# Substitutions in a nanobody directed at an organic solvent tolerance-like domain protein

The target was an organic solvent tolerance-like N-terminal domain-containing protein from Bacillota.

Target sequence: MGMKLPFPKFLANTPIQVYKTKLGEDGPEEEKIFDNKCIYKDKQKQIMTAEKQLVTLSGKAIVEGNIEIEEGYIIKDGVKKNVFSIERPLNPDGSVFSTELNLS

Starting nanobody, numbered sequentially along the chain: EVQLVESGGGLVQPGRSLTLSCAASGFSVRTTPMGWYRQAPGKQRELVAAIYGGSTYYADSVKGRFTISRDNAKNSIYLQMNSLRPEDTALYYCAAISISDESFRTYWGQGTQVTVSS

The two are predicted to dock like this:
Amino acid sequence: MGMKLPFPKFLANTPIQVYKTKLGEDGPEEEKIFDNKCIYKDKQKQIMTAEKQLVTLSGKAIVEGNIEIEEGYIIKDGVKKNVFSIERPLNPDGSVFSTELNLS
Amino acid sequence: EVQLVESGGGLVQPGRSLTLSCAASGFSVRTTPMGWYRQAPGKQRELVAAIYGGSTYYADSVKGRFTISRDNAKNSIYLQMNSLRPEDTALYYCAAISISDESFRTYWGQGTQVTVSS
């Protein structure tokens, strides 16, 4: 009997917009899928990809629940940051607890 | 190792008061977002009160009746619960929220039962 754990909303104080991207008939298309507050950690971190490439991450945005994105970018304080990778930890009931966007 | 140990729960009559305590080890309560949550039977766990830095937060249902506080010397947080009502009956959990470059997770205590009944 799974349950949903409470997301710590009192820490979600950073406004962001999240855009998903896809290739449409007339070129790249974008859709805003989130426009609210998130938990944001602003820190540079270098990581090594499976292809042995060094990538510098510029932050992590943590959004309550699931947002439907696989490729895209965010806007924070007027600054565009591309989504490098996405993690979706689960609640005990199997639903998505949060969507964590690692940004480059 | 992170540990959170709650105490202070019990059976009390409506209108009475209780103080819950949460002793923390493995991290500093001064620098960690912490809170009290509660879960009544058949309901989801909900935030009651939180403390981080110089700021506190309270659920609307407890404002004016409950007070969260922190004692850095004892590495503990407390919940003073005044004017208790039957709807405050729940299992109360202490929580610590860890946000690091590598992870985001909540640590929970085992809970302490508060029962408000005439």

All structures and binding outcomes described here were predicted by computation, and none was measured.

## 1. I97Q and D101Y

Judged against the starting sequence, the I97Q/D101Y variant had a far looser predicted hold on the target. In the binder's CDR3, I97 had rested against target P8, F10 and L11, while D101 had formed a salt bridge with target K43. The variant could not be placed reliably. A polar amide in a hydrophobic patch and a lost charge pair were both plausible causes.

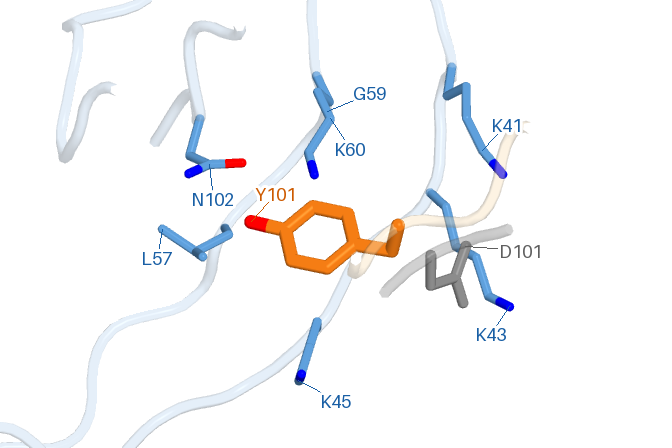
D101Y is shown near target K41, K43, K45 and K60, with the old side chain gray, the new one orange and target residues blue. In every panel, a dashed line is a polar contact in that particular model; the discussion ignores those that don't recur across predictions.

## 2. Y52D

Y52D was predicted to leave the binder better able to bind the target. This CDR2 position contacted target L11 as either tyrosine or aspartate, so the contacts did not explain the gain, although the aromatic ring appeared dispensable. The variant became the parent sequence.

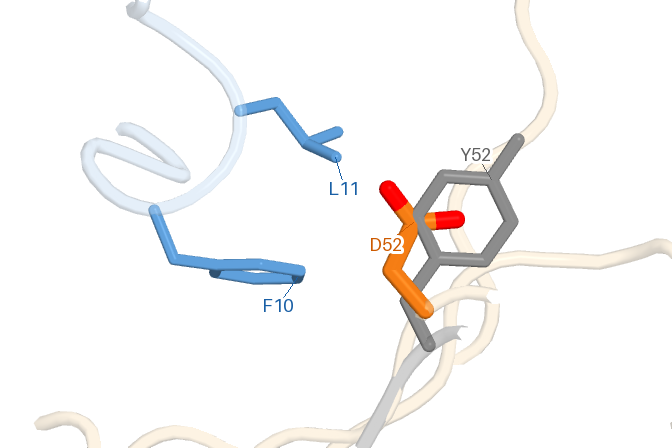
Y52D is shown beside target F10 and L11.

## 3. I97L and I99L

With I97L and I99L, the binder was expected to grip far more loosely than the parent sequence. I97 had met target P8, F10 and L11, and I99 had lain against target K41, with a backbone hydrogen bond to it. No dependable binding geometry emerged afterwards. Since leucine preserves size and hydrophobicity, the β-branched shape of isoleucine probably mattered at one or both positions.

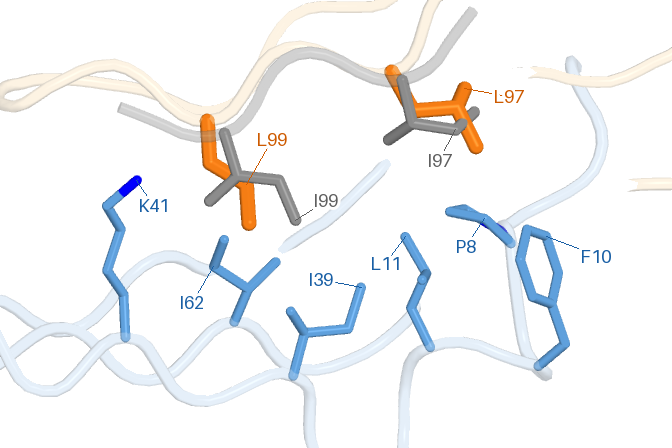
I97L and I99L are shown with target P8, F10, L11, I39, K41 and I62.

## 4. Y57W

The computed effect of Y57W on binding was strongly detrimental. Y57, in CDR2, had packed against the helical target residue F10, whereas the tryptophan variant yielded no well-defined complex. The larger indole may have been too bulky to sit beside that ring.

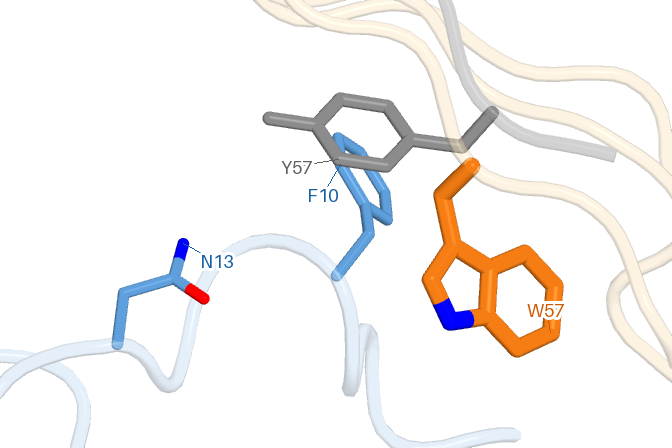
Y57W is shown near target F10 and N13.

## 5. P33A and S100A

Relative to the parent sequence, the modelled hold of the P33A/S100A variant was much looser. P33, in CDR1, had contacted target F10 and L11, while S100, in CDR3, had only grazed target K41. The variant's placement was uncertain. The proline had more packing to lose, but the two substitutions were not tested separately.

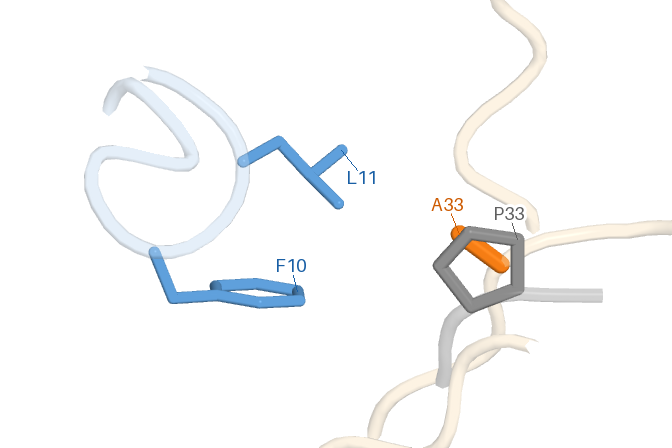
P33A is shown beside target F10 and L11.

## 6. A50L and Y57N

A50L and Y57N together were predicted to leave the binder far less able to bind. Both CDR2 residues had bordered target F10, and the variant had no reliable orientation on the target. Leucine may have crowded the phenylalanine, asparagine may have withdrawn its aromatic partner, or both.

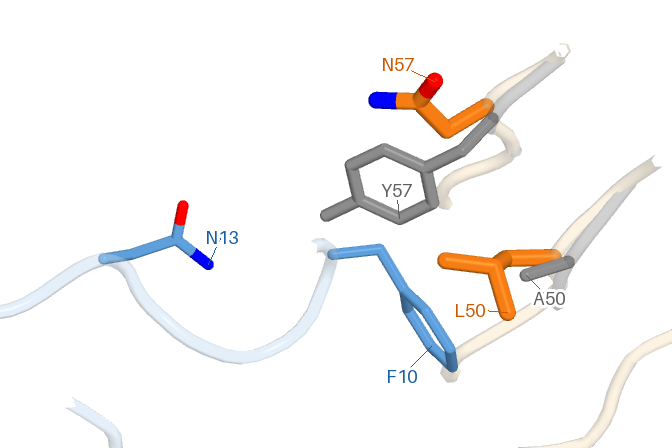
A50L and Y57N are laid onto the parent's pose near target F10 and N13.

## 7. Y57H and F104L

Once Y57H and F104L were made, the binder was expected to grip more tightly than the parent sequence. H57 retained the contact with target F10. In CDR3, F104 had reached target F7, P8, I39, I62 and F97, of which L104 kept P8, I62 and F97. Binder E102 also exchanged a salt bridge with target K45 for a backbone hydrogen bond to target K60. The smaller side chains may have let the loops settle more comfortably, and both were carried forward.

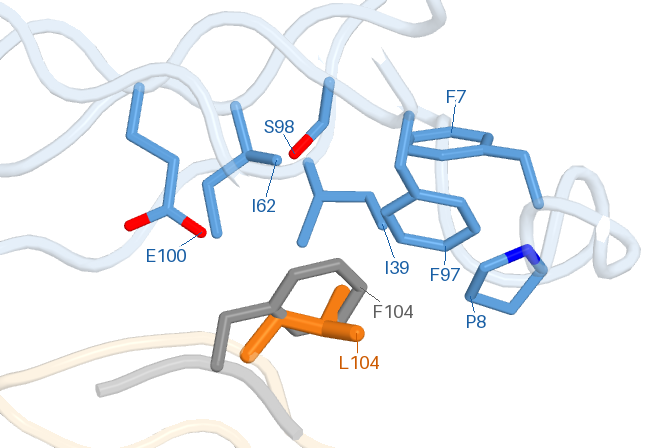
F104L is shown among target F7, P8, I39, I62 and F97.

## 8. I99D and D101E

The predicted effect of I99D with D101E was roughly neutral. In the parent, I99 had packed against and hydrogen bonded to target K41, which by then was also D101's salt-bridge partner. D99 merely brushed target K43, and E101 lay loosely near target K43, K45 and K60. General attraction to these lysines may have offset the lost contacts. The parent sequence was retained.

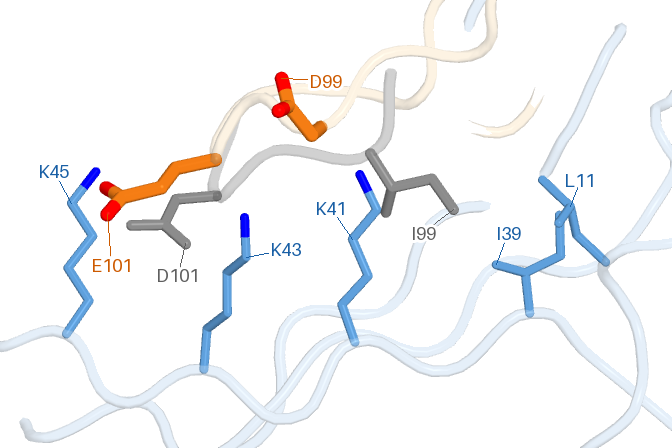
I99D and D101E are shown with target L11, I39, K41, K43 and K45.

## 9. E102S and S103G

Judged against the parent sequence, the E102S/S103G variant had a firmer computed hold. S102 gave up the backbone hydrogen bond to target K60 and only skimmed K60 and E100, while G103, like the serine before it, made marginal contact. Binder I99 gained packing against target I39 but lost its backbone hydrogen bond to target K41. A less bulky, more flexible turn may have allowed CDR3 to reseat. Both substitutions entered the parent sequence.

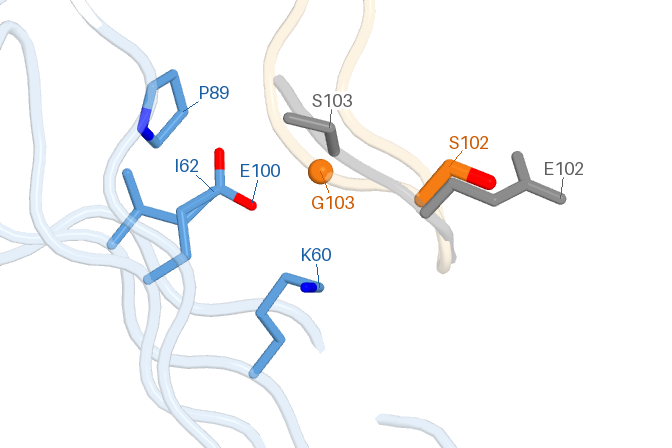
E102S and S103G are shown near target K60, I62, P89 and E100.

## 10. I99D and D101Y

I99D with D101Y was predicted to leave the binder much less able to bind. D99 lost isoleucine's contact with target I39 but formed a salt bridge with target K41. Y101 kept the contact with target K43, extended to K45, L57 and G59, and made a backbone hydrogen bond to K60. Binder L104 also reached target I39. These added contacts did not explain the decline, though the cost of stripping water from D99 may have contributed.

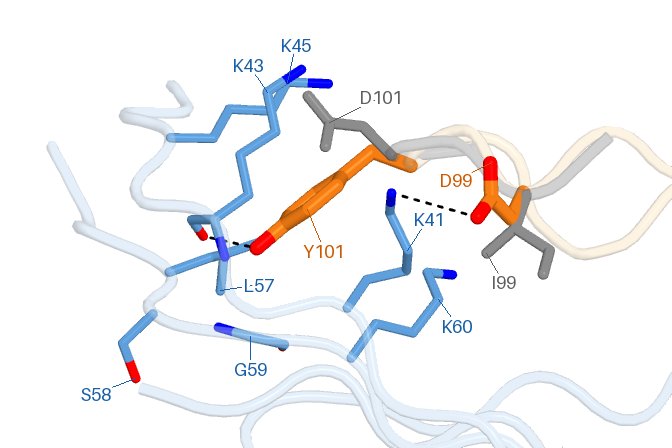
I99D and D101Y are shown with target K41, K43, K45, L57, G59 and K60.

## 11. D52K and L104F

With D52K and L104F, the binder was expected to grip far more loosely than the parent sequence. D52 had by then contacted target F10 and L11, whereas K52 met only L11. F104 kept target P8 and F97 and added I62, but lacked leucine's backbone hydrogen bond to target E100. In the binder's framework, Q44 gained packing against target K4, and L47 lost target F10. Either larger side chain could have shifted the binder.

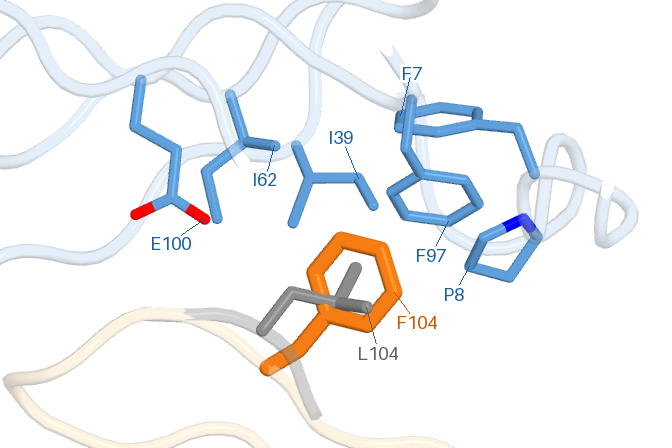
L104F is shown among target P8, I62, F97 and E100.

## 12. L104N

The modelled effect of L104N was severely detrimental. Leucine had sat against target P8 and F97, with a backbone hydrogen bond to target E100, and the variant could not be positioned with confidence. As asparagine is similar in size but polar, this site probably required a hydrophobic side chain.

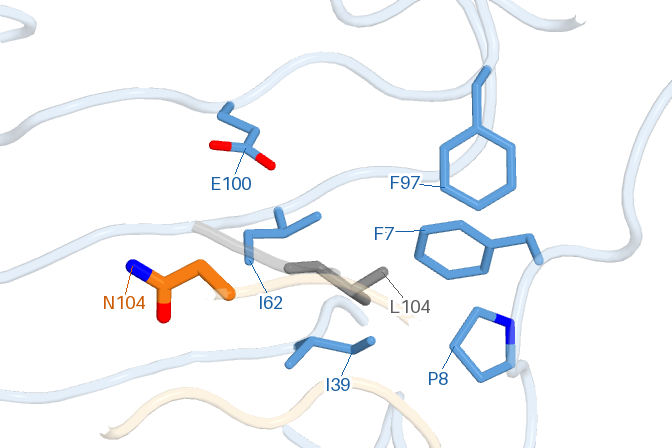
L104N is laid onto the parent's pose near target P8, I62, F97 and E100.

## 13. S102D

The S102D variant's predicted hold was neither appreciably firmer nor looser than that of the parent sequence. Either residue only grazed target K60 and E100, which suggested a tolerant, peripheral position, although binder L47 lost its contact with target F10. Serine was retained.

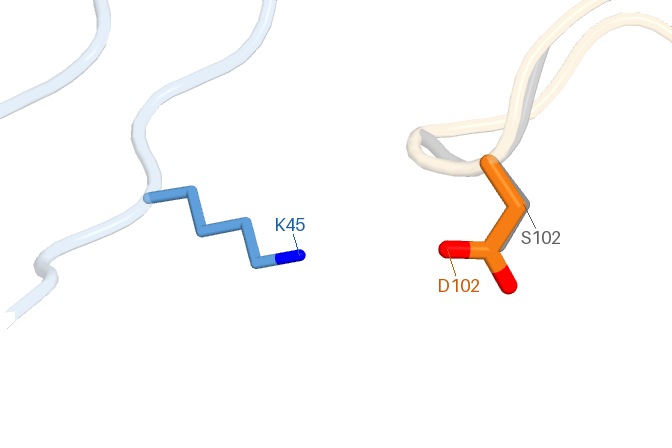
S102D is shown with target K45.

## 14. D52K

D52K alone was predicted to leave the binder about as able to bind as before. Aspartate had contacted target F10 and L11, while lysine scarcely reached L11, so neither charge nor close packing seemed important here. By inference, the decline in variant 11 arose from L104F, alone or in combination with the lysine. D52 was kept.

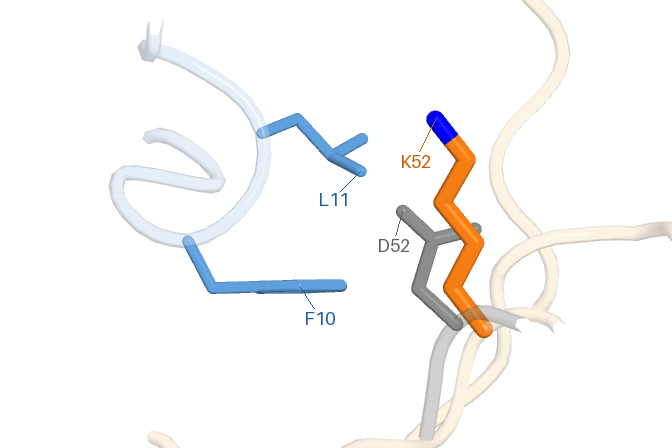
D52K is shown beside target F10 and L11.

## 15. P33L and D101N

Once P33L and D101N were made, the expected grip was far looser than that of the parent sequence. L33 still met target F10 and L11, but binder D52 lost target L11, and binder I97 lost target P8 and L11. N101 only brushed target K43 and K60, where aspartate had packed against K43. Leucine may have pushed its neighbours off the helix, although the lost charge could also have mattered.

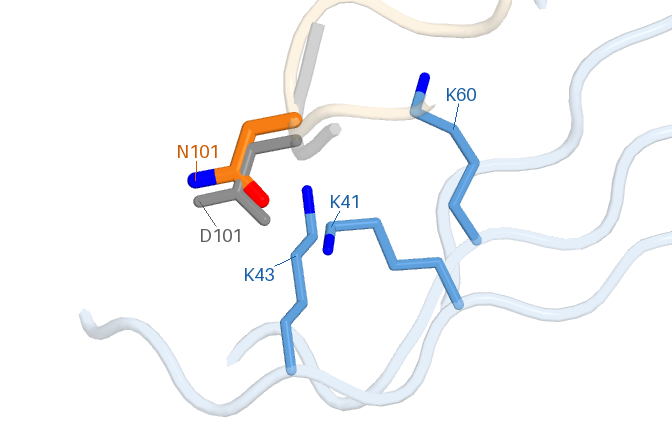
D101N is shown near target K41, K43 and K60.

## 16. A50Y and H57W

The computed effect of A50Y with H57W was strongly detrimental. Both original residues had contacted target F10. Y50 still did, but W57 made no stable contact, and binder D52 lost target L11. Together with variants 4 and 6, this suggested little room for added bulk around target F10.

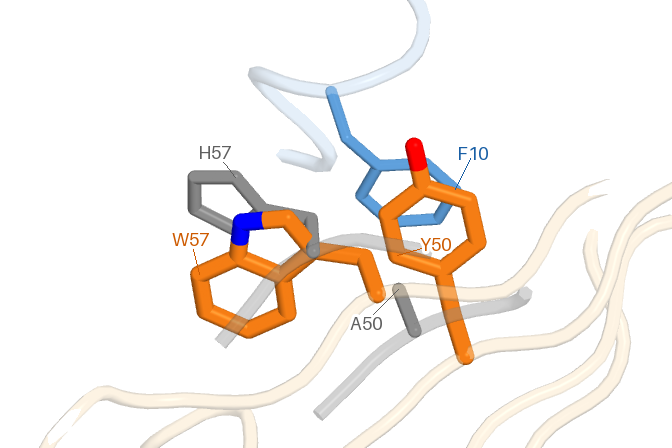
A50Y and H57W are shown around target F10.

## The preferred design and the target's requirements

The best design was variant 9, which carried Y52D, Y57H, E102S, S103G and F104L. It was predicted to bind far better than the starting nanobody, and its interface was modelled with confidence.

Final sequence: EVQLVESGGGLVQPGRSLTLSCAASGFSVRTTPMGWYRQAPGKQRELVAAIDGGSTHYADSVKGRFTISRDNAKNSIYLQMNSLRPEDTALYYCAAISISDSGLRTYWGQGTQVTVSS

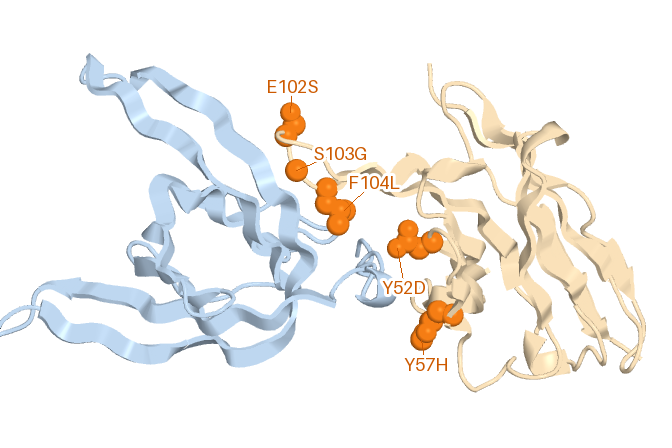
The final complex is shown with the target pale blue, the binder pale orange and the side chains that differ from the start as orange spheres.

The predictions favored a close, largely hydrophobic fit around target P8, F10 and L11, supplied chiefly by binder P33, A50, H57 and I97. The preferred side chains were proline at 33, a small residue at 50, a modest ring at 57 and isoleucine at 97, although most of this evidence came from paired substitutions. CDR3 was best served by isoleucine at 99, against target I39 and K41, and leucine at 104, against target P8 and F97. Framework Y37, R45 and W108 surrounded target P6, and Q44 hydrogen bonded to the backbone of target K4, but none was varied.

At the margins, the predictions tolerated either charge at binder position 52 and favored an acidic residue at 101, near the target's lysines, followed by small residues at 102 and 103. They disfavored added bulk around target F10 and a polar or aromatic replacement for L104, and additional contacts did not by themselves improve predicted binding.